A phenylalanine on one of the target's helices marks this site, lying between a valine- and proline-rich hairpin and a group of positively charged side chains. The target is an HTH hxlR-type domain-containing protein, and the binder is a 71-residue minibinder that meets it with helices 1 and 3.

Target sequence: MAQDDADSHGSGKKPGTPVPVERHCPVEATVDIIGGKYKSLILYKLITGTLRFSQLRRAIPCATPKMLTQQLRELERDGLVRREVFPVVPPKVEYSLTDFGRSMEPVLKAMSAWGKGYLLKQEAEGKSPQEKSV

Starting binder: PSPEEEDRIVKRLYNTLWDAMFEFNETGDEEYLELYYRAYREAEKRSPKEELEAFVKWIDEIVEEDKKESQ

Computed backbone of the complex, before any changes:
């Protein structure tokens, strides 16, 4: 889909839709959005509802605060997550899925289902899943 | 300004404090530190001191925790 030339094509009204260039696989687009180290896990935790920043910290203890804030900011920038700050004592910051973020739920559940099968296979081969701790 | 409008302004300033400090912590770009202090000065004019100091202290604690997780 070639749009740019000397002629009149200057319609930029497409609402944030990625350019459908045939050089981009749709799976690649998905990975670009949710493929950060903790992004899919954050989204998965938020499926059940709004969480405070502190609750996300406890739910994903391997993520440093730097990684968690970075991943959350990227998810916000991509429109998947919304944040609300509360000027109260004690301080509170909350995160929830946007409508767009919630549309990822089937993808996240498919990832979970595949992962369960993988973990079950490892157990059946006599390997212990105790290596989950890192 | 109405109470609702004032609340919106204060929340926007607190959002700026959060974003600017963590972006500075992530990138080292001093423009974010400047933005942080500008938002702080505005928040001082509009927000109870206890709430602002608690929020800033919490941000500092999170950043400090990052330094301790360097193992």

No experiment stands behind these structures or binding outcomes; all are computed predictions. Each round makes substitutions in the working design, the best binder so far, and is compared with it.

## Round 1

Q: Is binding impaired by Y to L at position 14 and E to N at position 50?

A: Yes, it is predicted to be impaired. On helix 1, Y14 lies against target V85 and P87, while E50 on helix 3 grazes target V89. The variant cannot be placed reliably, but leucine may cover that nonpolar patch less well than a ring. The starting binder stays.

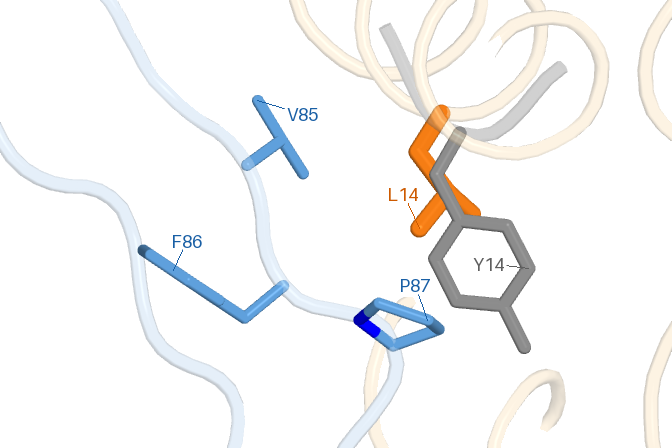
Y to L at position 14 near target V85, F86 and P87, with the old side chain gray, the new one orange and target residues blue. Here and below, any dashes link polar atoms that lie close in one sampled model; the text goes by what most predictions agree on, which may be fewer bonds.

## Round 2

Q: Do K to Y at position 11 and D to P at position 66 leave affinity intact?

A: No, predicted affinity drops sharply. Binder K11 forms a salt bridge with target E84, and binder D66 hydrogen-bonds to the backbone of target K66. The new contacts are uncertain, but tyrosine lacks the charge and proline may distort helix 3. Neither is kept.

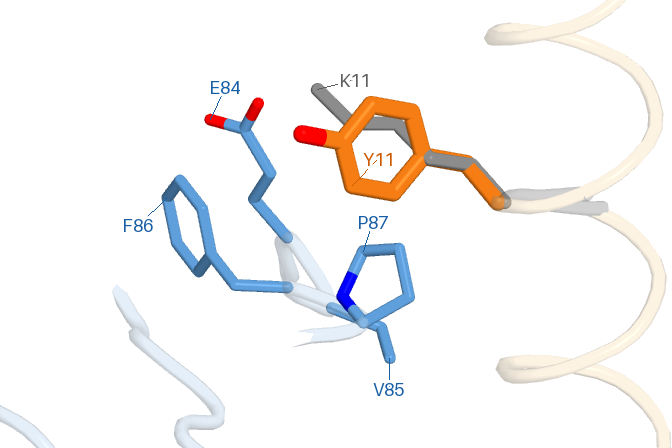
K to Y at position 11, laid onto the earlier pose beside target E84, F86 and P87.

## Round 3

Q: With Y to F at position 14 and N to W at position 15, is binding tightened or loosened?

A: Loosened, by the look of the prediction, so both are dropped. Binder N15 hydrogen-bonds to target R83 and touches V85 on the same strand. Tryptophan may crowd that spot, while phenylalanine removes the hydroxyl of binder Y14. No dependable structure settles which matters.

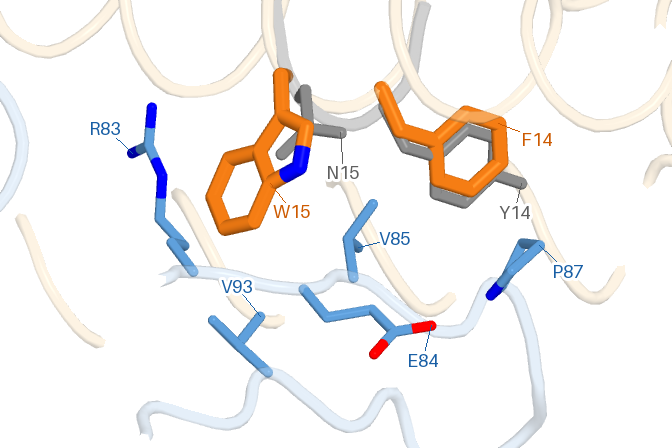
N to W at position 15 and Y to F at position 14, near target R83, V85 and P87.

## Round 4

Q: Rate V to S at position 10 with Y to H at position 14: helps, hurts, or neutral?

A: Hurts badly in the prediction, and the pair is set aside. Both original side chains rest on target P87. Polar replacements plausibly make a poorer cover for its hydrocarbon ring, though their placement is unresolved.

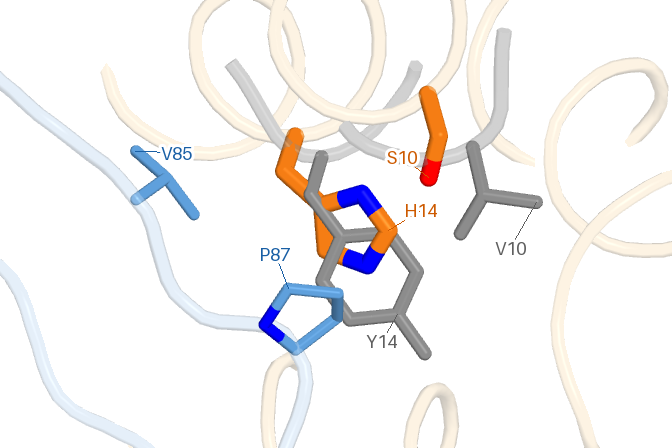
Y to H at position 14 and V to S at position 10, near target V85 and P87.

## Round 5

Q: Is binding impaired by N to H at position 15 and D to E at position 19?

A: Yes, modelled binding is severely impaired. Binder N15 and D19 both engage target R83, by a hydrogen bond and a salt bridge respectively. The new geometry is unclear, but larger side chains may fit poorly there, and glutamate could approach the like-charged target E76. Neither carries forward.

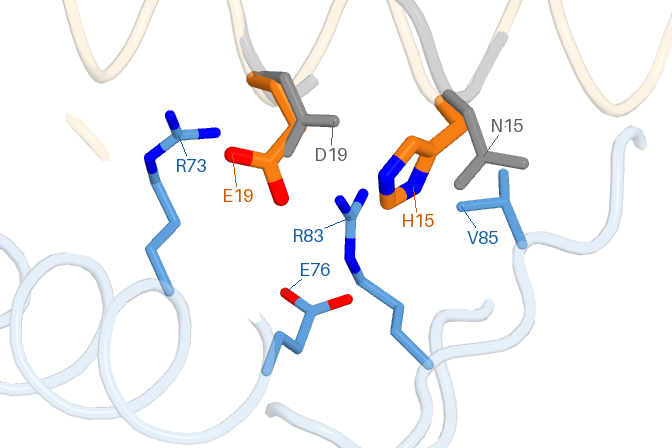
D to E at position 19 and N to H at position 15, laid onto the earlier pose near target E76 and R83.

## Round 6

Q: Do V to I at position 10 and W to Q at position 18 leave affinity intact?

A: No, computed affinity drops, and the working design stands. Binder W18 spreads across target F53, R83 and V93, a surface that small, polar glutamine probably cannot cover. Isoleucine is a milder change at the contact with target P87, but no trustworthy pose shows either effect.

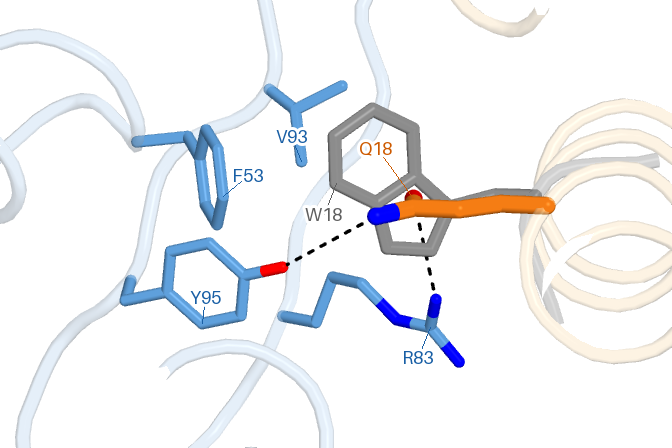
W to Q at position 18, among target F53, R83, V93 and Y95.

## Round 7

Q: With E to W at position 65 and E to H at position 69, is binding tightened or loosened?

A: Loosened, according to the prediction. Near the end of helix 3, E65 pairs with target R57 and E69 touches target T64. Where the replacements settle is unknown; removing acids beside a basic surface may cost attraction. Both glutamates stay.

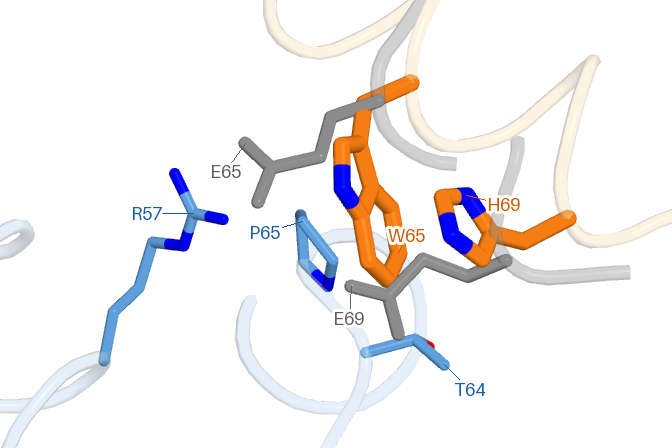
E to W at position 65 and E to H at position 69, near target R57, T64 and P65.

## Round 8

Q: Rate N to S at position 25 with F to I at position 55: helps, hurts, or neutral?

A: Hurts, with a large predicted loss. Binder N25 has no lasting target contact, whereas binder F55 nestles against target V85, P91 and V93. Branched isoleucine may underfill the ring's space, although the variant's fit is undetermined. Both are discarded.

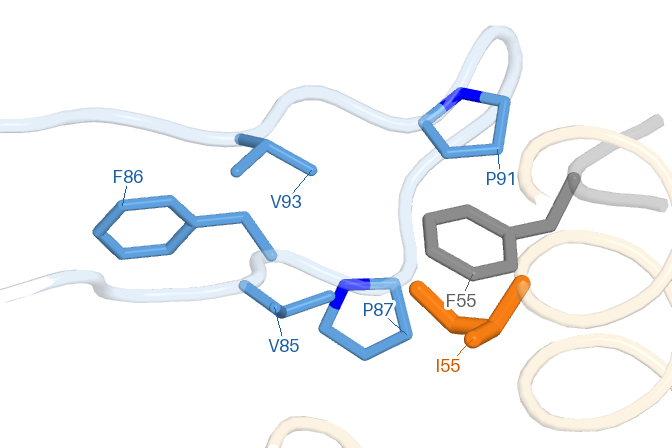
F to I at position 55, facing target V85, P91 and V93.

## Round 9

Q: Is binding impaired by E to N at position 50 and I to V at position 62?

A: Yes, it is predicted to be greatly impaired, so neither is adopted. Binder E50 only brushes target V89, and binder I62 just reaches target F53 and P65. These light contacts do not explain so large a loss, and the variant gives no reliable structure.

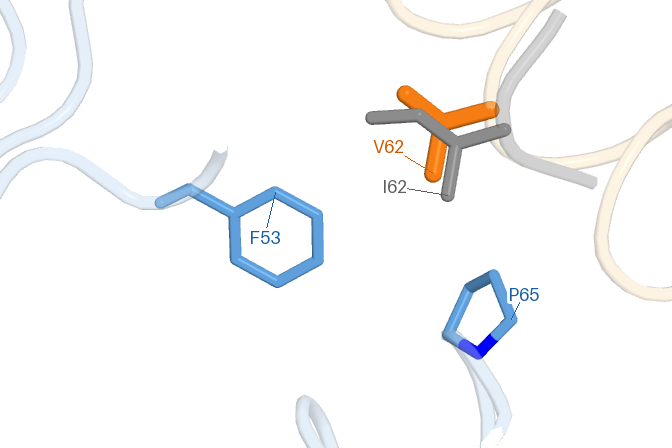
I to V at position 62, beside target F53 and P65.

## Round 10

Q: Do V to I at position 10 and N to S at position 15 leave affinity intact?

A: Predicted affinity actually increases, and both enter the working design. Binder I10 keeps the contact with target P87, perhaps covering it more fully. Binder S15 gives up the hydrogen bond and only skims target R83 and V85, while binder W18 loses its contact with that arginine. The contacts do not clearly explain the gain, and neither substitution can claim it alone.

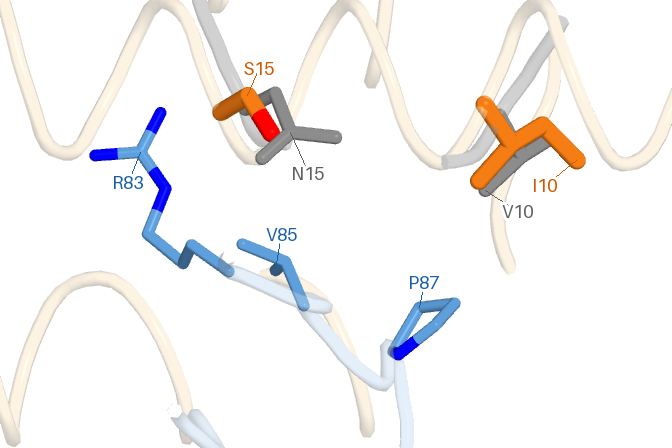
N to S at position 15 and V to I at position 10, near target R83, V85 and P87.

## Round 11

Q: With S to D at position 15 and F to L at position 55, is binding tightened or loosened?

A: Greatly loosened, as modelled, and neither is retained. Aspartate might pair with target R83, but it also brings charge near the nonpolar target V85. Leucine removes the flat ring lying on target V85, P91 and V93. Without a credible pose, either could be responsible.

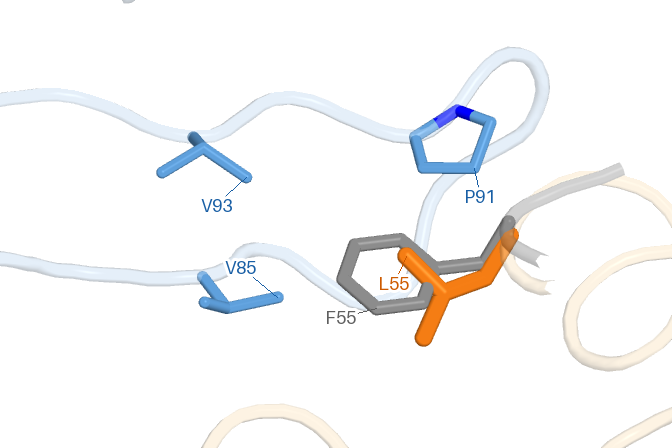
F to L at position 55, facing target V85, P91 and V93.

## Round 12

Q: Rate E to K at position 26 with D to S at position 66: helps, hurts, or neutral?

A: Hurts heavily, by prediction. Binder E26 lies against target K66 and Q70, where lysine could be repelled. Serine may be too short to keep binder D66's hydrogen bond to the target backbone. The new arrangement is uncertain, and both acids remain.

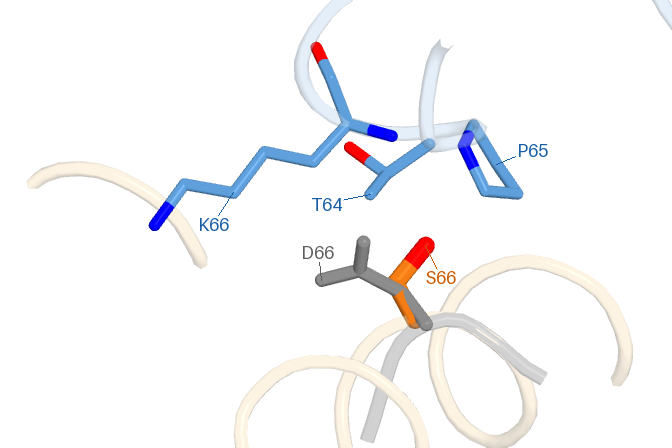
D to S at position 66, beside target T64, P65 and K66.

## Round 13

Q: Is binding impaired by F to Y at position 22, I to M at position 62 and D to L at position 66?

A: Yes, a severe loss is expected, and all three are dropped. Binder F22 meets target T69, and binder I62 now rests on target F53 and P65. Leucine cannot reproduce aspartate's hydrogen bond to the backbone of target K66, a plausible cost, though the complex is too uncertain to assign blame.

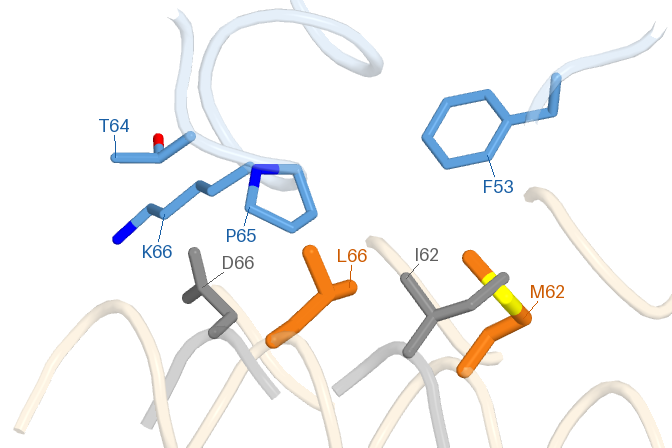
D to L at position 66 and I to M at position 62, near target F53, P65 and K66.

## Round 14

Q: Do K to F at position 11, W to Y at position 18 and D to E at position 66 leave affinity intact?

A: No, computed affinity falls steeply. Phenylalanine cannot form the salt bridge to target E84, tyrosine offers target F53 and V93 a smaller ring, and glutamate may overreach the backbone of target K66. No firm pose confirms these readings, and none of the three is kept.

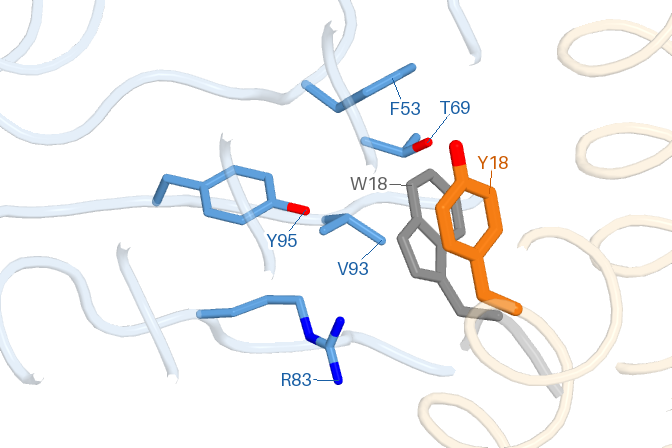
W to Y at position 18, laid onto the earlier pose among target F53, R83, V93 and Y95.

## Round 15

Q: With E to K at position 31 and E to A at position 69, is binding tightened or loosened?

A: Tightened, by the look of the prediction, and both carry forward. Position 31 on helix 2 makes no consistent target contact before or after. Binder E69 grazes target R57, T64 and P65, and alanine grazes only the threonine. The contacts offer little explanation; helix stability or charge balance may contribute.

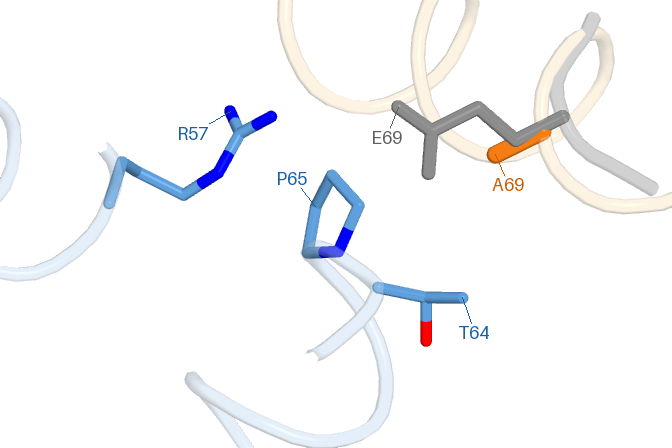
E to A at position 69, near target R57, T64 and P65.

## Round 16

Q: Rate N to E at position 25, E to F at position 50 and D to G at position 66: helps, hurts, or neutral?

A: Hurts greatly in the prediction, so none is adopted. Binder E25 makes no regular target contact, and F50 touches target V89 as the glutamate does. Glycine loses the packing on target P65 and the backbone hydrogen bond to target K66, probably a major cost. Binder E23 and E26 also lose packing against target R73 and K66, respectively.

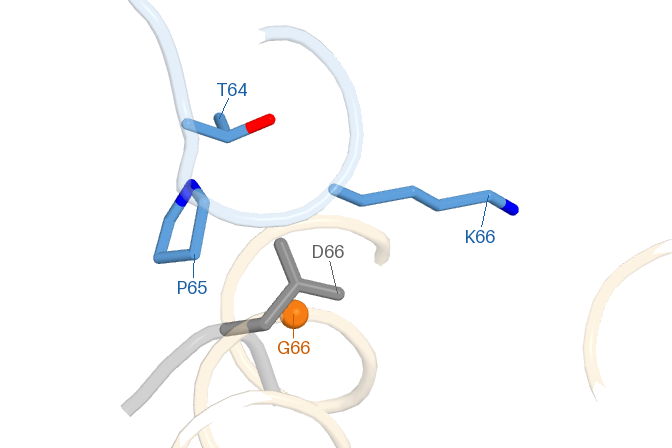
D to G at position 66, beside target T64, P65 and K66.

## Round 17

Q: Is binding impaired by K to I at position 11, E to D at position 26 and A to V at position 54?

A: Yes, predicted binding is strongly impaired. Isoleucine loses the salt bridge to target E84, and the shorter aspartate loses the one binder E26 now makes with target R73. Valine reaches target V89 as well as P91, apparently too little compensation. The working design is unchanged.

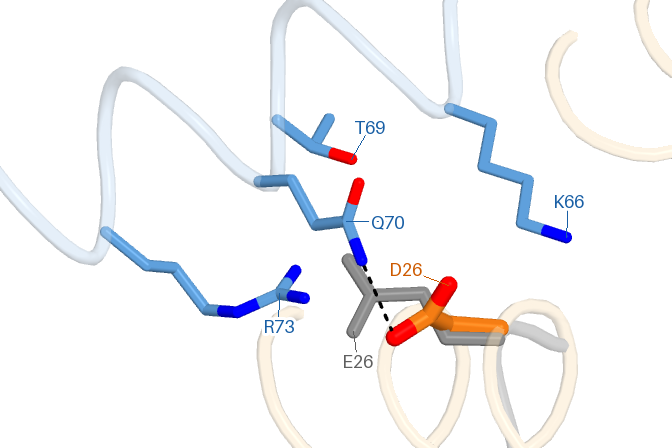
E to D at position 26, near target K66, Q70 and R73.

## Round 18

Q: Do F to Y at position 55 and W to E at position 58 leave affinity intact?

A: No, modelled affinity plunges, and both are discarded. Binder W58 covers target F53, P91, K92 and V93, next to binder F55. A hydroxyl and a carboxylate may be costly to bury on this largely nonpolar surface, though their positions are unresolved.

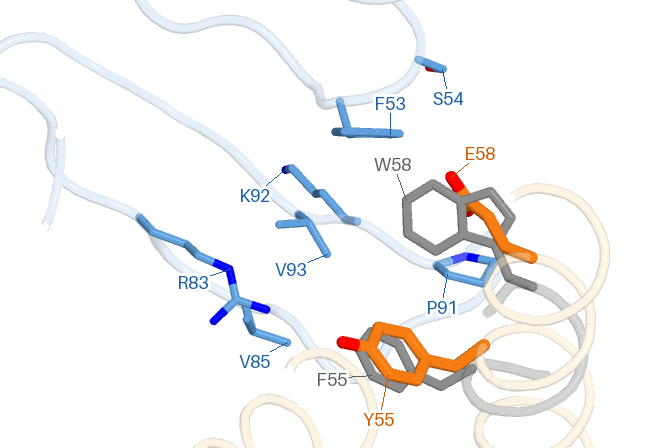
F to Y at position 55 and W to E at position 58, near target F53, V85, P91 and V93.

## Round 19

Q: With E to R at position 23, N to Y at position 25 and W to Y at position 58, is binding tightened or loosened?

A: Tightened, as predicted, and all three are kept. Binder Y25 turns a glancing contact with target K66 into packing, and binder W18 gains a hydrogen bond to target Y95. These gains may outweigh the apparent costs: binder R23 still touches target R73 but trades a salt bridge for neighbouring like charges, Y58 retains only target P91, and binder I62 leaves target P65. No substitution is tested alone.

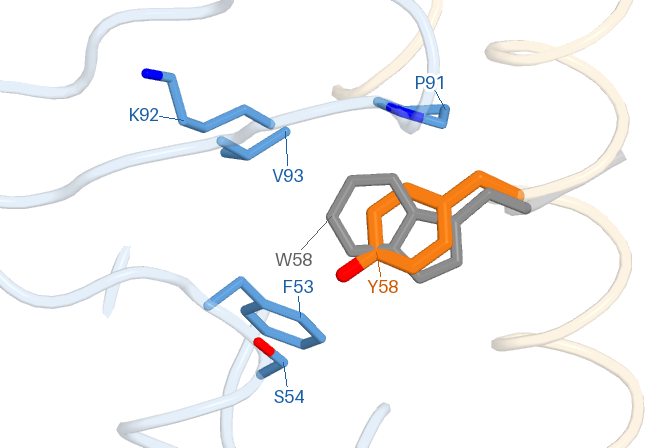
W to Y at position 58, near target F53, P91 and V93.

## What the target favors

The round 19 variant is the best overall, with far better predicted binding than the start. It combines the substitutions of rounds 10, 15 and 19.

Final binder: PSPEEEDRIIKRLYSTLWDAMFRFYETGDEKYLELYYRAYREAEKRSPKEELEAFVKYIDEIVEEDKKASQ

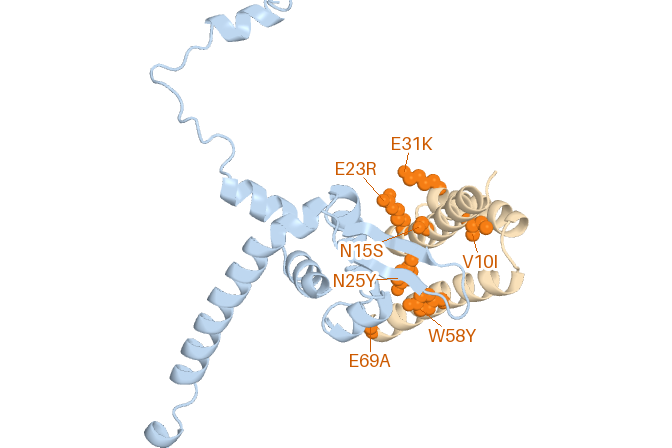
The final complex, with the target pale blue, the binder pale orange and side chains that differ from the start as orange spheres.

The predictions favor nonpolar cover for the hairpin and its neighbouring phenylalanine: binder I10 and Y14 on target P87, F55 on target V85 and V93, and W18 and I62 on target F53. Position 58 accepts tryptophan or tyrosine against target P91, and tyrosine at 25 can lie along target K66.

Around this core, they favor binder K11 opposite target E84, and binder D19, E26 and E65 opposite target R83, R73 and R57, respectively. Aspartate seems to suit position 66, where it hydrogen-bonds to the target backbone; every variant replacing it is predicted to bind far worse.

Because substitutions always come in groups, these preferences are inferences. On that footing, the predictions argue against bulky or acidic residues at binder position 15, smaller side chains at 18, replacing Y14, F55 or D66, and putting charge on the nonpolar patch.